# Mutations in an antibody Fv modelled against a bacterial YCII-related protein

A lone arginine stood out in the site examined on the target, a bacterial YCII-related domain-containing protein. It lay in a loop, while much of the remaining site was helical and mixed acidic with nonpolar side chains.

Target sequence: MFVISLTYRVPLDQVEQHFADHMAWVERHYAEGRFLASGRKVPRTGGVILAVGADREEIEAIVAEDPFVLAAVADVGITELQVTRTSPGLEALKG

Starting Fv: VH: QVQLVQSGAEVKKPGASVKVSCKAFGYTFTYHAIHWVRQAPGQGLEWVGWIIPRDGETNYAQKFQGRVTMTRDTSISTAYMELSRLRSDDTAVYYCARLSLIKFRLDIWGQGTMVTVSS VL: DIQMTQSPSSVSASVGDRVTIACRASESNSYDLNWYQQRPGKAPQLLIYAVDNLESGVPSRFSGSGSGTDFTLTINSLQPEDFATYYCQQRYSYTTTFGGGTKLEIK

A model of the two together, with the target as the first chain:
Amino acid sequence: MFVISLTYRVPLDQVEQHFADHMAWVERHYAEGRFLASGRKVPRTGGVILAVGADREEIEAIVAEDPFVLAAVADVGITELQVTRTSPGLEALKG
Amino acid sequence: QVQLVQSGAEVKKPGASVKVSCKAFGYTFTYHAIHWVRQAPGQGLEWVGWIIPRDGETNYAQKFQGRVTMTRDTSISTAYMELSRLRSDDTAVYYCARLSLIKFRLDIWGQGTMVTVSS
Amino acid sequence: DIQMTQSPSSVSASVGDRVTIACRASESNSYDLNWYQQRPGKAPQLLIYAVDNLESGVPSRFSGSGSGTDFTLTINSLQPEDFATYYCQQRYSYTTTFGGGTKLEIK
Repeated sequence: MFVISLTYRVPLDQVEQHFADHMAWVERHYAEGRFLASGRKVPRTGGVILAVGADREEIEAIVAEDPFVLAAVADVGITELQVTRTSPGLEALKG
Repeated sequence: QVQLVQSGAEVKKPGASVKVSCKAFGYTFTYHAIHWVRQAPGQGLEWVGWIIPRDGETNYAQKFQGRVTMTRDTSISTAYMELSRLRSDDTAVYYCARLSLIKFRLDIWGQGTMVTVSS
Repeated sequence: DIQMTQSPSSVSASVGDRVTIACRASESNSYDLNWYQQRPGKAPQLLIYAVDNLESGVPSRFSGSGSGTDFTLTINSLQPEDFATYYCQQRYSYTTTFGGGTKLEIK
């Protein structure tokens, strides 16, 4: 499992110019089963995406095509997590 | 080893077109954008554009819009740049370079292709 | 588009000297500021990425610094193989831009 952290590098109004394209990218990877969950950081300095079903190189290639990354409005950090414990009902995340 | 190998030197007349190839070795070609950068004799580096090999999406510098076409053939891990309506100031070495996946940088460069435009 | 201004356009120095090359961006959006070395007749090679990170295999005598619009490349204890032209590079929106280059001549 991967934790994808996006941190805005420009003012929010410049990031918002790319929001529609970014959301299209997000929805495509939900549809492909790569993205499990995502949301805004609090405070609103970026976003986080939880990704599954791929190796690290594939996740990095997917993230490199994010419109926010292509337009240089966000920085990306990727943490690989080997899930060893879960709440009941989430055992399929264990790897 | 990871490398980019480009096609050989070309001599063209004004008004012609040129197509330069860039073959990738040692990595997953569809994962990395390919940038094209040119350098006129005695001059600096000038960015031409990029292509995303997975789906063929491109972005061109405004100066080349309408004259440059970037394509790829994923079955042979090869990117192409075609420049049309050549003029003498298009004489340059044309480089392909691979974009890294993280911390955006051009980490692998081809050897360059000299294109000479003369009458 | 972002414009990148390098200074000086050329510099002469001796082996063992410390050399500093400046790069100024027209806009403050410089988290991907990179430095490339190009030896005569060769393709450019990446030296430094994201302002201050050395690419693998690059000697520790090279360093980068800066923030905002102002960045520097420093070469400590200049070696004969450091004779080259140096380019800064930044991206903005979907595009990328190189500085005009600084030619380093070793006496």

All structures and binding outcomes here came from computation, not measurement. Numbering is sequential along each chain. Binder residues are marked VH or VL, and unmarked residues belong to the target. Each variant was made from the reference, the best design up to that point, and compared with it.

## 1. VH Phe104 and VL Tyr31

Mutating VH Phe104 to Ile and VL Tyr31 to Thr greatly reduced predicted binding. The phenylalanine, in CDR-H3, had rested on Ala64 and Val69, and the tyrosine, in CDR-L1, on Arg9. The variant could not be placed reliably, and the loss of either ring may have been responsible.

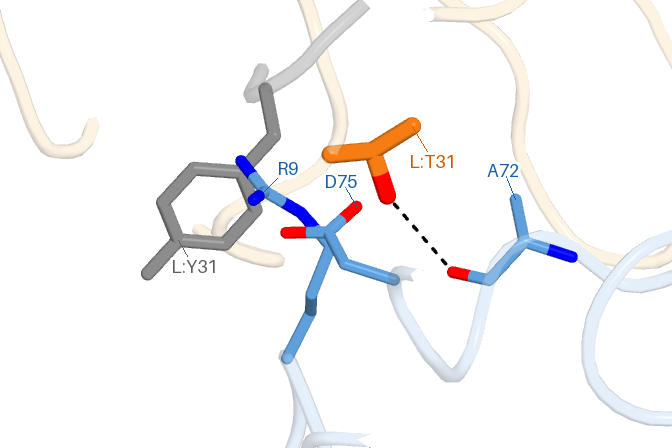
VL Tyr31 (gray) to Thr (orange), with target Arg9, Ala72 and Asp75 in blue. Each close-up shows one of several predicted models, with close polar atoms joined by dashes; some don't hold up in repeat predictions, and the text doesn't count them.

## 2. VH Tyr31 and VL Asp32, Arg91 and Tyr94

A variant combining VH Tyr31 to Arg, VL Asp32 to Gln, VL Arg91 to Gln and VL Tyr94 to Phe came out far behind in the prediction. VH Tyr31 had covered Glu57, Glu58 and Ala61. The VL residues had supplied, respectively, a salt bridge to Arg9 and hydrogen bonds to the Val69 backbone and His18. No dependable complex emerged, possibly because several polar anchors changed at once.

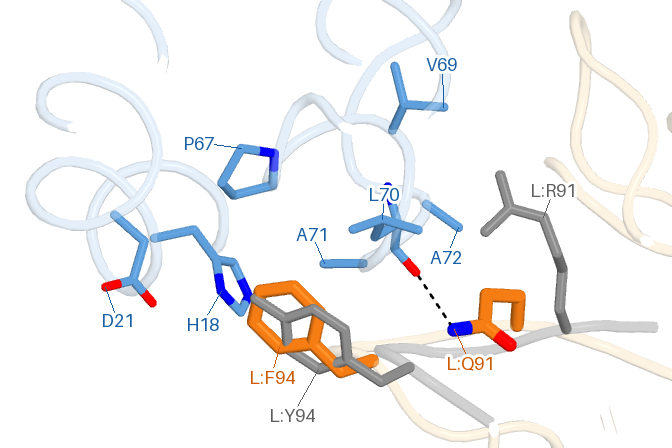
VL Tyr94 to Phe and VL Arg91 to Gln, with His18, Val69 and Leu70.

## 3. VH Thr28, Tyr31 and Ile52 and VL Asp32

With VH Thr28 to Ser, VH Tyr31 to Phe, VH Ile52 to Leu and VL Asp32 to Glu, predicted affinity decreased sharply. The threonine had only grazed Glu57, whereas the tyrosine lay against that helix, the isoleucine met Glu65 and Leu70, and the aspartate paired with Arg9. Each mutation was conservative, and without a trustworthy structure the contacts did not explain the decline.

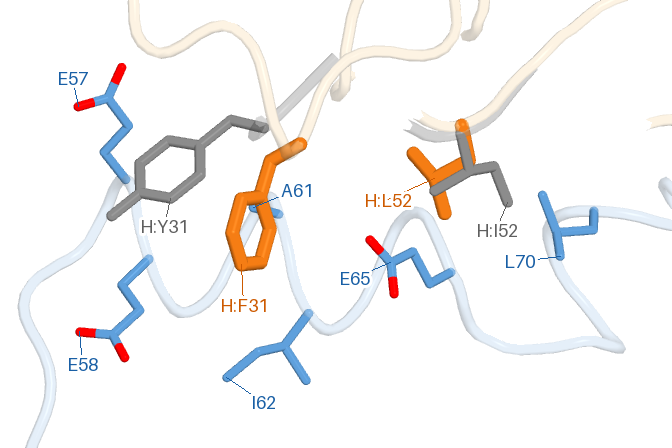
VH Tyr31 to Phe and VH Ile52 to Leu, overlaid on the reference pose, with Glu57, Glu65 and Leu70.

## 4. VL Tyr31 and Arg91

VL Tyr31 to Asp and VL Arg91 to Met made the Fv much less likely to bind, by the model. Its position on the target became uncertain. The mutations removed the ring against Arg9 and the hydrogen bond donor near the Val69 backbone, which may have outweighed any relief of repulsion between VL Arg91 and Arg9.

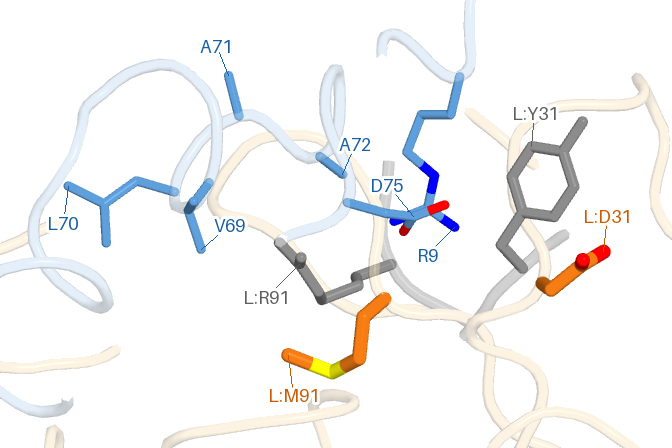
VL Arg91 to Met and VL Tyr31 to Asp, overlaid on the reference pose, with Arg9, Val69 and Asp75.

## 5. VL Asp32, Arg91, Tyr92 and Ser93

Predicted binding fell steeply after VL Asp32 to Glu, VL Arg91 to Ser, VL Tyr92 to Asn and VL Ser93 to Ile. The tyrosine had lacked a stable contact, but the aspartate had engaged Arg9, the arginine Val69 and Ala72, and the serine's backbone that of Ala71. No reliable arrangement was found, perhaps because three consecutive mutations disturbed CDR-L3.

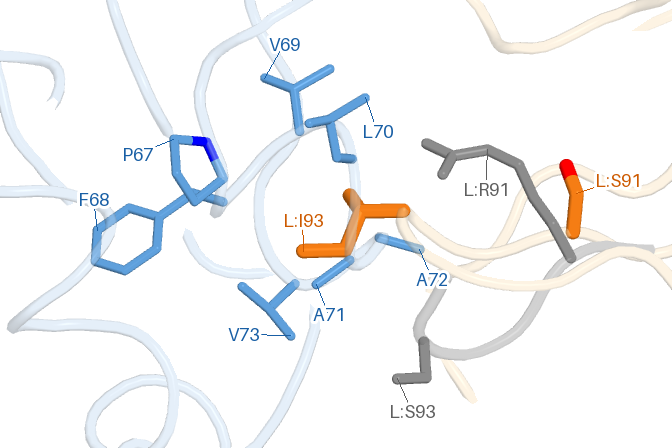
VL Arg91 to Ser and VL Ser93 to Ile, overlaid on the reference pose, with Val69, Ala71 and Ala72.

## 6. VH Ile52 and Ile102

Mutating VH Ile52 to Leu and VH Ile102 to Leu greatly improved predicted binding. VH Leu52 kept the same partners, Glu65 and Leu70. VH Leu102 retained Glu60 and also reached the strand residues Val76 and Ile78. This added nonpolar contact was a plausible cause, although neither mutation was tested alone. The variant became the reference.

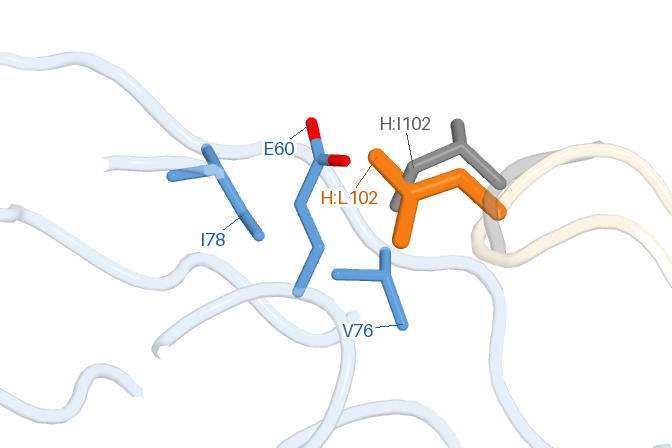
VH Ile102 to Leu, with Glu60, Val76 and Ile78.

## 7. VH Leu52 and Leu101

VH Leu52 to Phe with VH Leu101 to Glu came out far behind in the prediction. The first leucine had contacted Glu65 and Leu70, and the second Glu60 and Ala61. The complex was poorly defined, but a carboxylate beside Glu60 would be expected to repel it, and the phenylalanine may have crowded its neighbours.

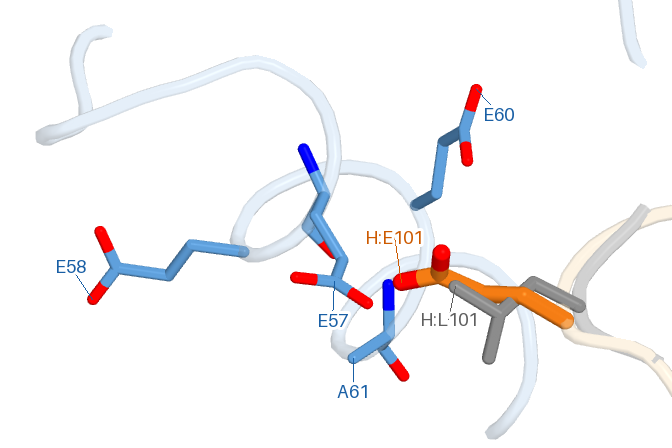
VH Leu101 to Glu, overlaid on the reference pose, with Glu57, Glu60 and Ala61.

## 8. VH Leu52 and VL Tyr31

After VH Leu52 to Glu and VL Tyr31 to Asn, predicted affinity decreased greatly. The model settled on no clear placement. An acid probably suited the surface of Glu65 and Leu70 poorly, and removing the ring near Arg9 may also have contributed.

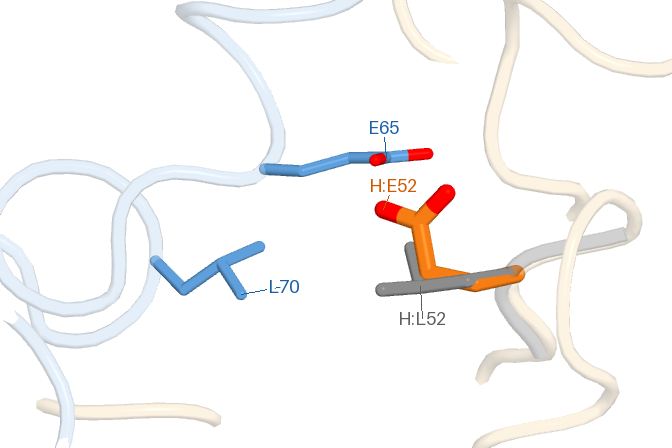
VH Leu52 to Glu, with Glu65 and Leu70.

## 9. VH Leu52, Asp55, Leu99 and Leu101

Together, VH Leu52 to Ile, VH Asp55 to Thr, VH Leu99 to Gln and VH Leu101 to Arg increased predicted affinity. VH Arg101 preserved the contacts with Glu60 and Ala61 and formed salt bridges with Glu57 and Glu60. VH Thr55 removed a negative charge near Glu65, and VH Arg54 no longer lay close to Arg28.

The restored isoleucine still met Glu65 and Leu70, and VH position 99 had no lasting target contact before or after. Better charge matching was therefore the likeliest explanation. All four mutations were carried forward.

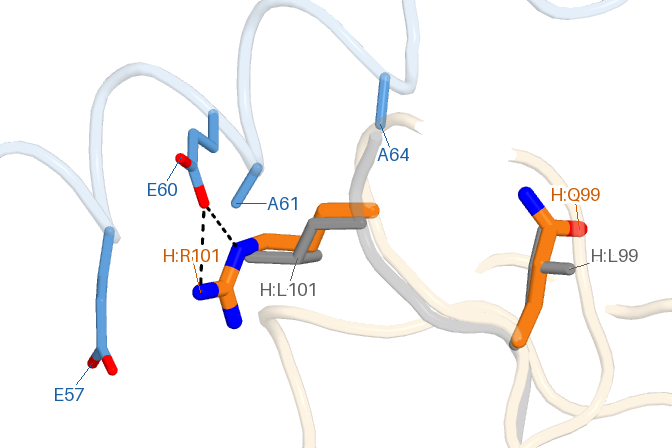
VH Leu101 to Arg and VH Leu99 to Gln, with Glu57, Glu60 and Ala61.

## 10. VH Ala33 and VL Tyr31

VH Ala33 to Ile and VL Tyr31 to Lys made the Fv more likely to bind, by the model. The isoleucine brushed Ala64 and Leu70, where alanine had made no consistent contact. The tyrosine, by now only skimming Arg9, gave way to a lysine lightly touching Asp75. Extra nonpolar surface and a compatible charge may have helped, though both contacts were marginal. This variant became the reference.

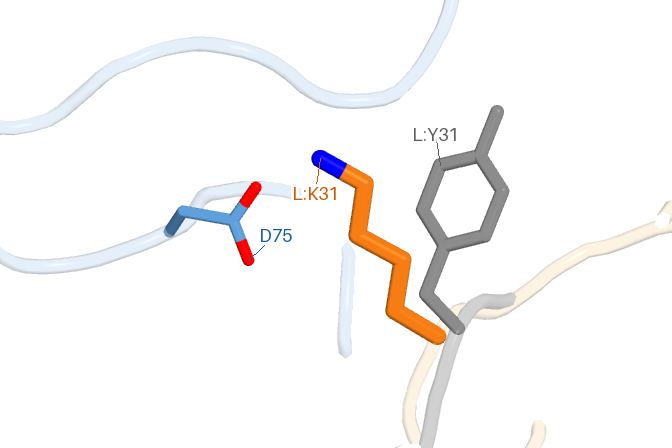
VL Tyr31 to Lys, with Asp75.

## 11. VL Ser93 and Tyr94

Predicted binding was reduced by VL Ser93 to Trp and VL Tyr94 to Trp. The serine had only grazed Leu70, Ala71 and Ala72, whereas VL Trp93 lay against Val10, Gln14 and Val73. VL Trp94 kept His18 and Ala71 as neighbours but lost the His18 hydrogen bond and the Leu70 contact. The new surface apparently did not compensate.

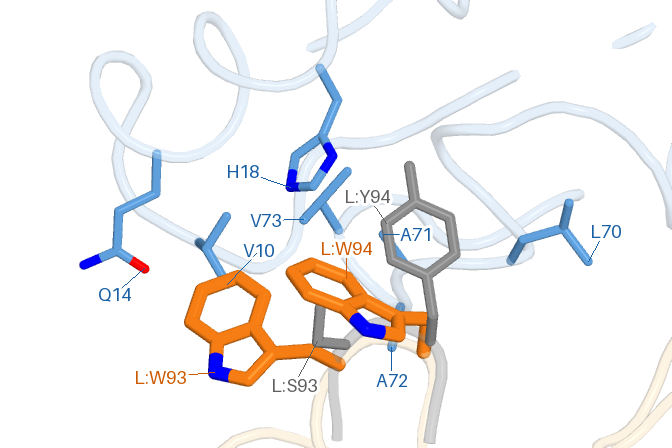
VL Tyr94 to Trp and VL Ser93 to Trp, with Val10, Gln14, His18 and Ala71.

## 12. VH Tyr31 and Ile33

Combining VH Tyr31 to Glu with VH Ile33 to Phe sharply decreased predicted affinity. No convincing complex resulted. The glutamate replaced a ring resting on Glu57, Glu58 and Ala61, probably introducing repulsion, while phenylalanine may have been too bulky near Ala64 and Leu70.

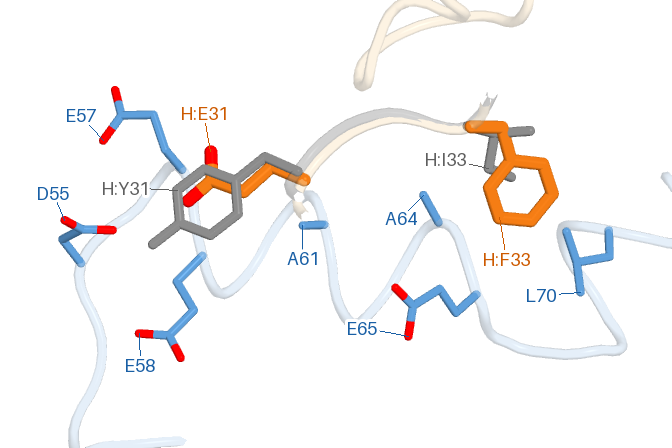
VH Tyr31 to Glu and VH Ile33 to Phe, overlaid on the reference pose, with Glu57, Glu58, Ala64 and Leu70.

## 13. VH His32, Arg101 and Leu102 and VL Ser93

The variant with VH His32 to Tyr, VH Arg101 to Gly, VH Leu102 to Ile and VL Ser93 to Gly came out behind in the prediction. VH Tyr32 gained a hydrogen bond to Glu57, VH Ile102 added Val63, Ala64 and Val76, and VL Gly93 kept the serine's faint contacts. VH Gly101, however, merely brushed Ala64, giving up the arginine's helix packing and its remaining salt bridge, to Glu60. That loss plausibly outweighed the gains.

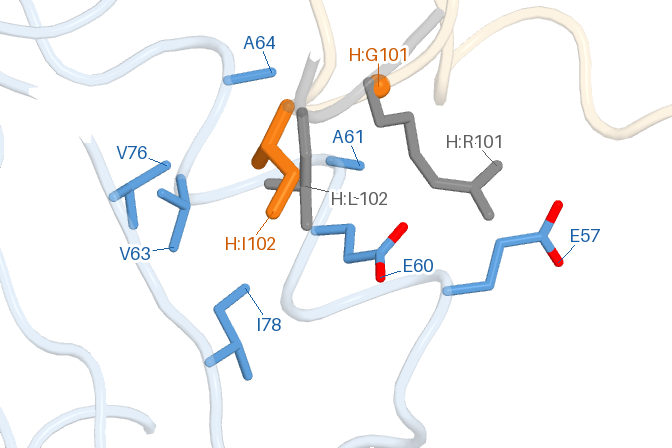
VH Leu102 to Ile and VH Arg101 to Gly, with Glu60, Ala64, Val76 and Ile78.

## 14. VL Ser93 and Tyr94

With VL Ser93 to Phe and VL Tyr94 to Val, the Fv was less likely to bind, by the model. The phenylalanine settled on Ala71 and Val73, but the valine retained only Ala71, losing His18 and Leu70. As in variant 11, added bulk next door seemed unable to replace the tyrosine's reach and hydrogen bond.

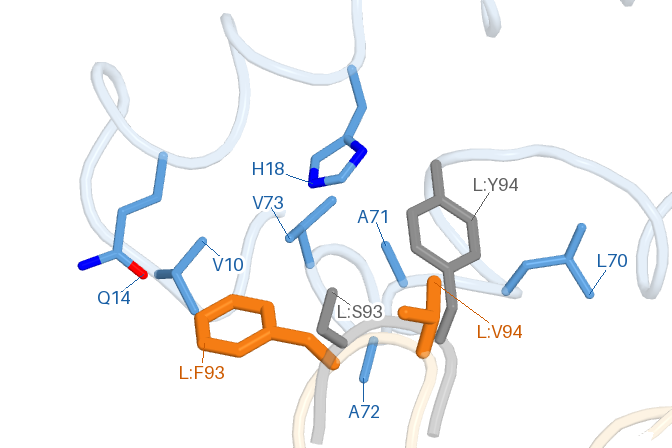
VL Tyr94 to Val and VL Ser93 to Phe, with His18, Leu70, Ala71 and Val73.

## 15. VH Arg54 and Thr55

VH Arg54 to Tyr and VH Thr55 to Asp greatly reduced predicted binding. The pair removed the CDR-H2 salt bridge to Glu65 and put an acid where threonine had lightly touched that glutamate. Charge mismatch was a reasonable inference, although the variant's placement was unreliable.

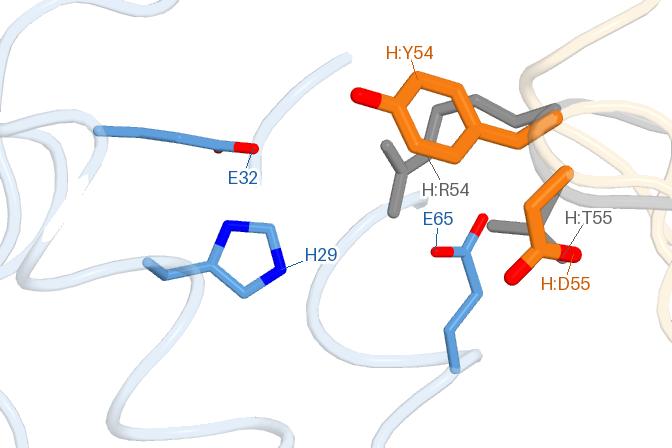
VH Arg54 to Tyr and VH Thr55 to Asp, overlaid on the reference pose, with His29, Glu32 and Glu65.

## 16. VH Thr55 and VL Arg91

Predicted affinity decreased with VH Thr55 to Asn and VL Arg91 to Glu. The asparagine, like threonine, only skimmed Glu65. VL Glu91 stayed against Ala72 but lost the hydrogen bond to the Val69 backbone.

Elsewhere, VL Tyr94 lost its hydrogen bond to His18, VH Ile52 its packing against Leu70, and VH Arg101 its packing against Ala61. VH Leu102 gained Val63 and Ala64, and VH Lys103 approached the similarly charged Arg9. These scattered changes suggested that the interface had shifted.

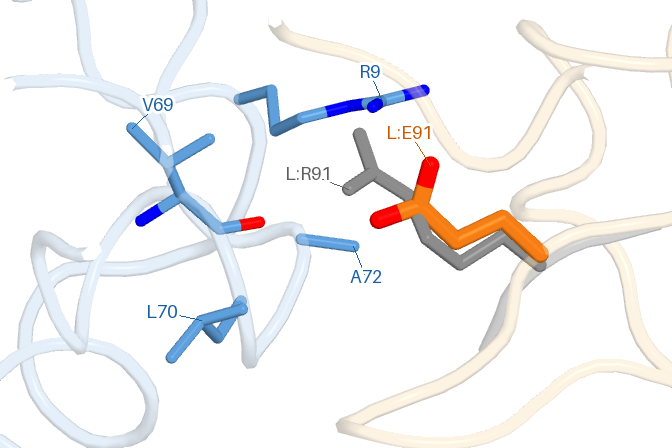
VL Arg91 to Glu, with Arg9, Val69 and Ala72.

## The final design and the target's preferences

Variant 10 was the best overall, far ahead of the start in the prediction. It carried VH Ala33 to Ile, VH Asp55 to Thr, VH Leu99 to Gln, VH Leu101 to Arg, VH Ile102 to Leu and VL Tyr31 to Lys.

Final Fv: VH: QVQLVQSGAEVKKPGASVKVSCKAFGYTFTYHIIHWVRQAPGQGLEWVGWIIPRTGETNYAQKFQGRVTMTRDTSISTAYMELSRLRSDDTAVYYCARQSRLKFRLDIWGQGTMVTVSS VL: DIQMTQSPSSVSASVGDRVTIACRASESNSKDLNWYQQRPGKAPQLLIYAVDNLESGVPSRFSGSGSGTDFTLTINSLQPEDFATYYCQQRYSYTTTFGGGTKLEIK

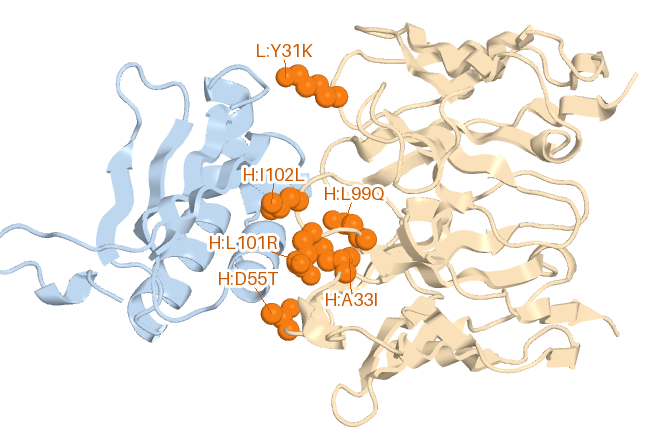
The final complex, with the target pale blue, the binder pale orange and side chains that differ from the start as orange spheres.

The predictions favored positive charge facing the helical glutamates, with VH Arg101 at Glu60, VH Arg54 at Glu65 and a neutral residue at VH position 55. Packing came from aromatic VH Tyr31 on Glu57, Glu58 and Ala61, from VH Trp50 and VH Ile52 on Leu70, and from aliphatic VH Leu102 on Glu60 and Ile78.

In VL, they favored specific polar partners: VL Asp32 and VL Ser30 for Arg9, VL Arg91 for the Val69 backbone, and VL Tyr94 for His18.

They disfavored variants with acids at VH positions 31, 52, 55 or 101, phenylalanine at VH positions 33 or 52, or replacements for VL Arg91 or VL Tyr94. Because every variant combined mutations, these preferences for individual positions remained inferences.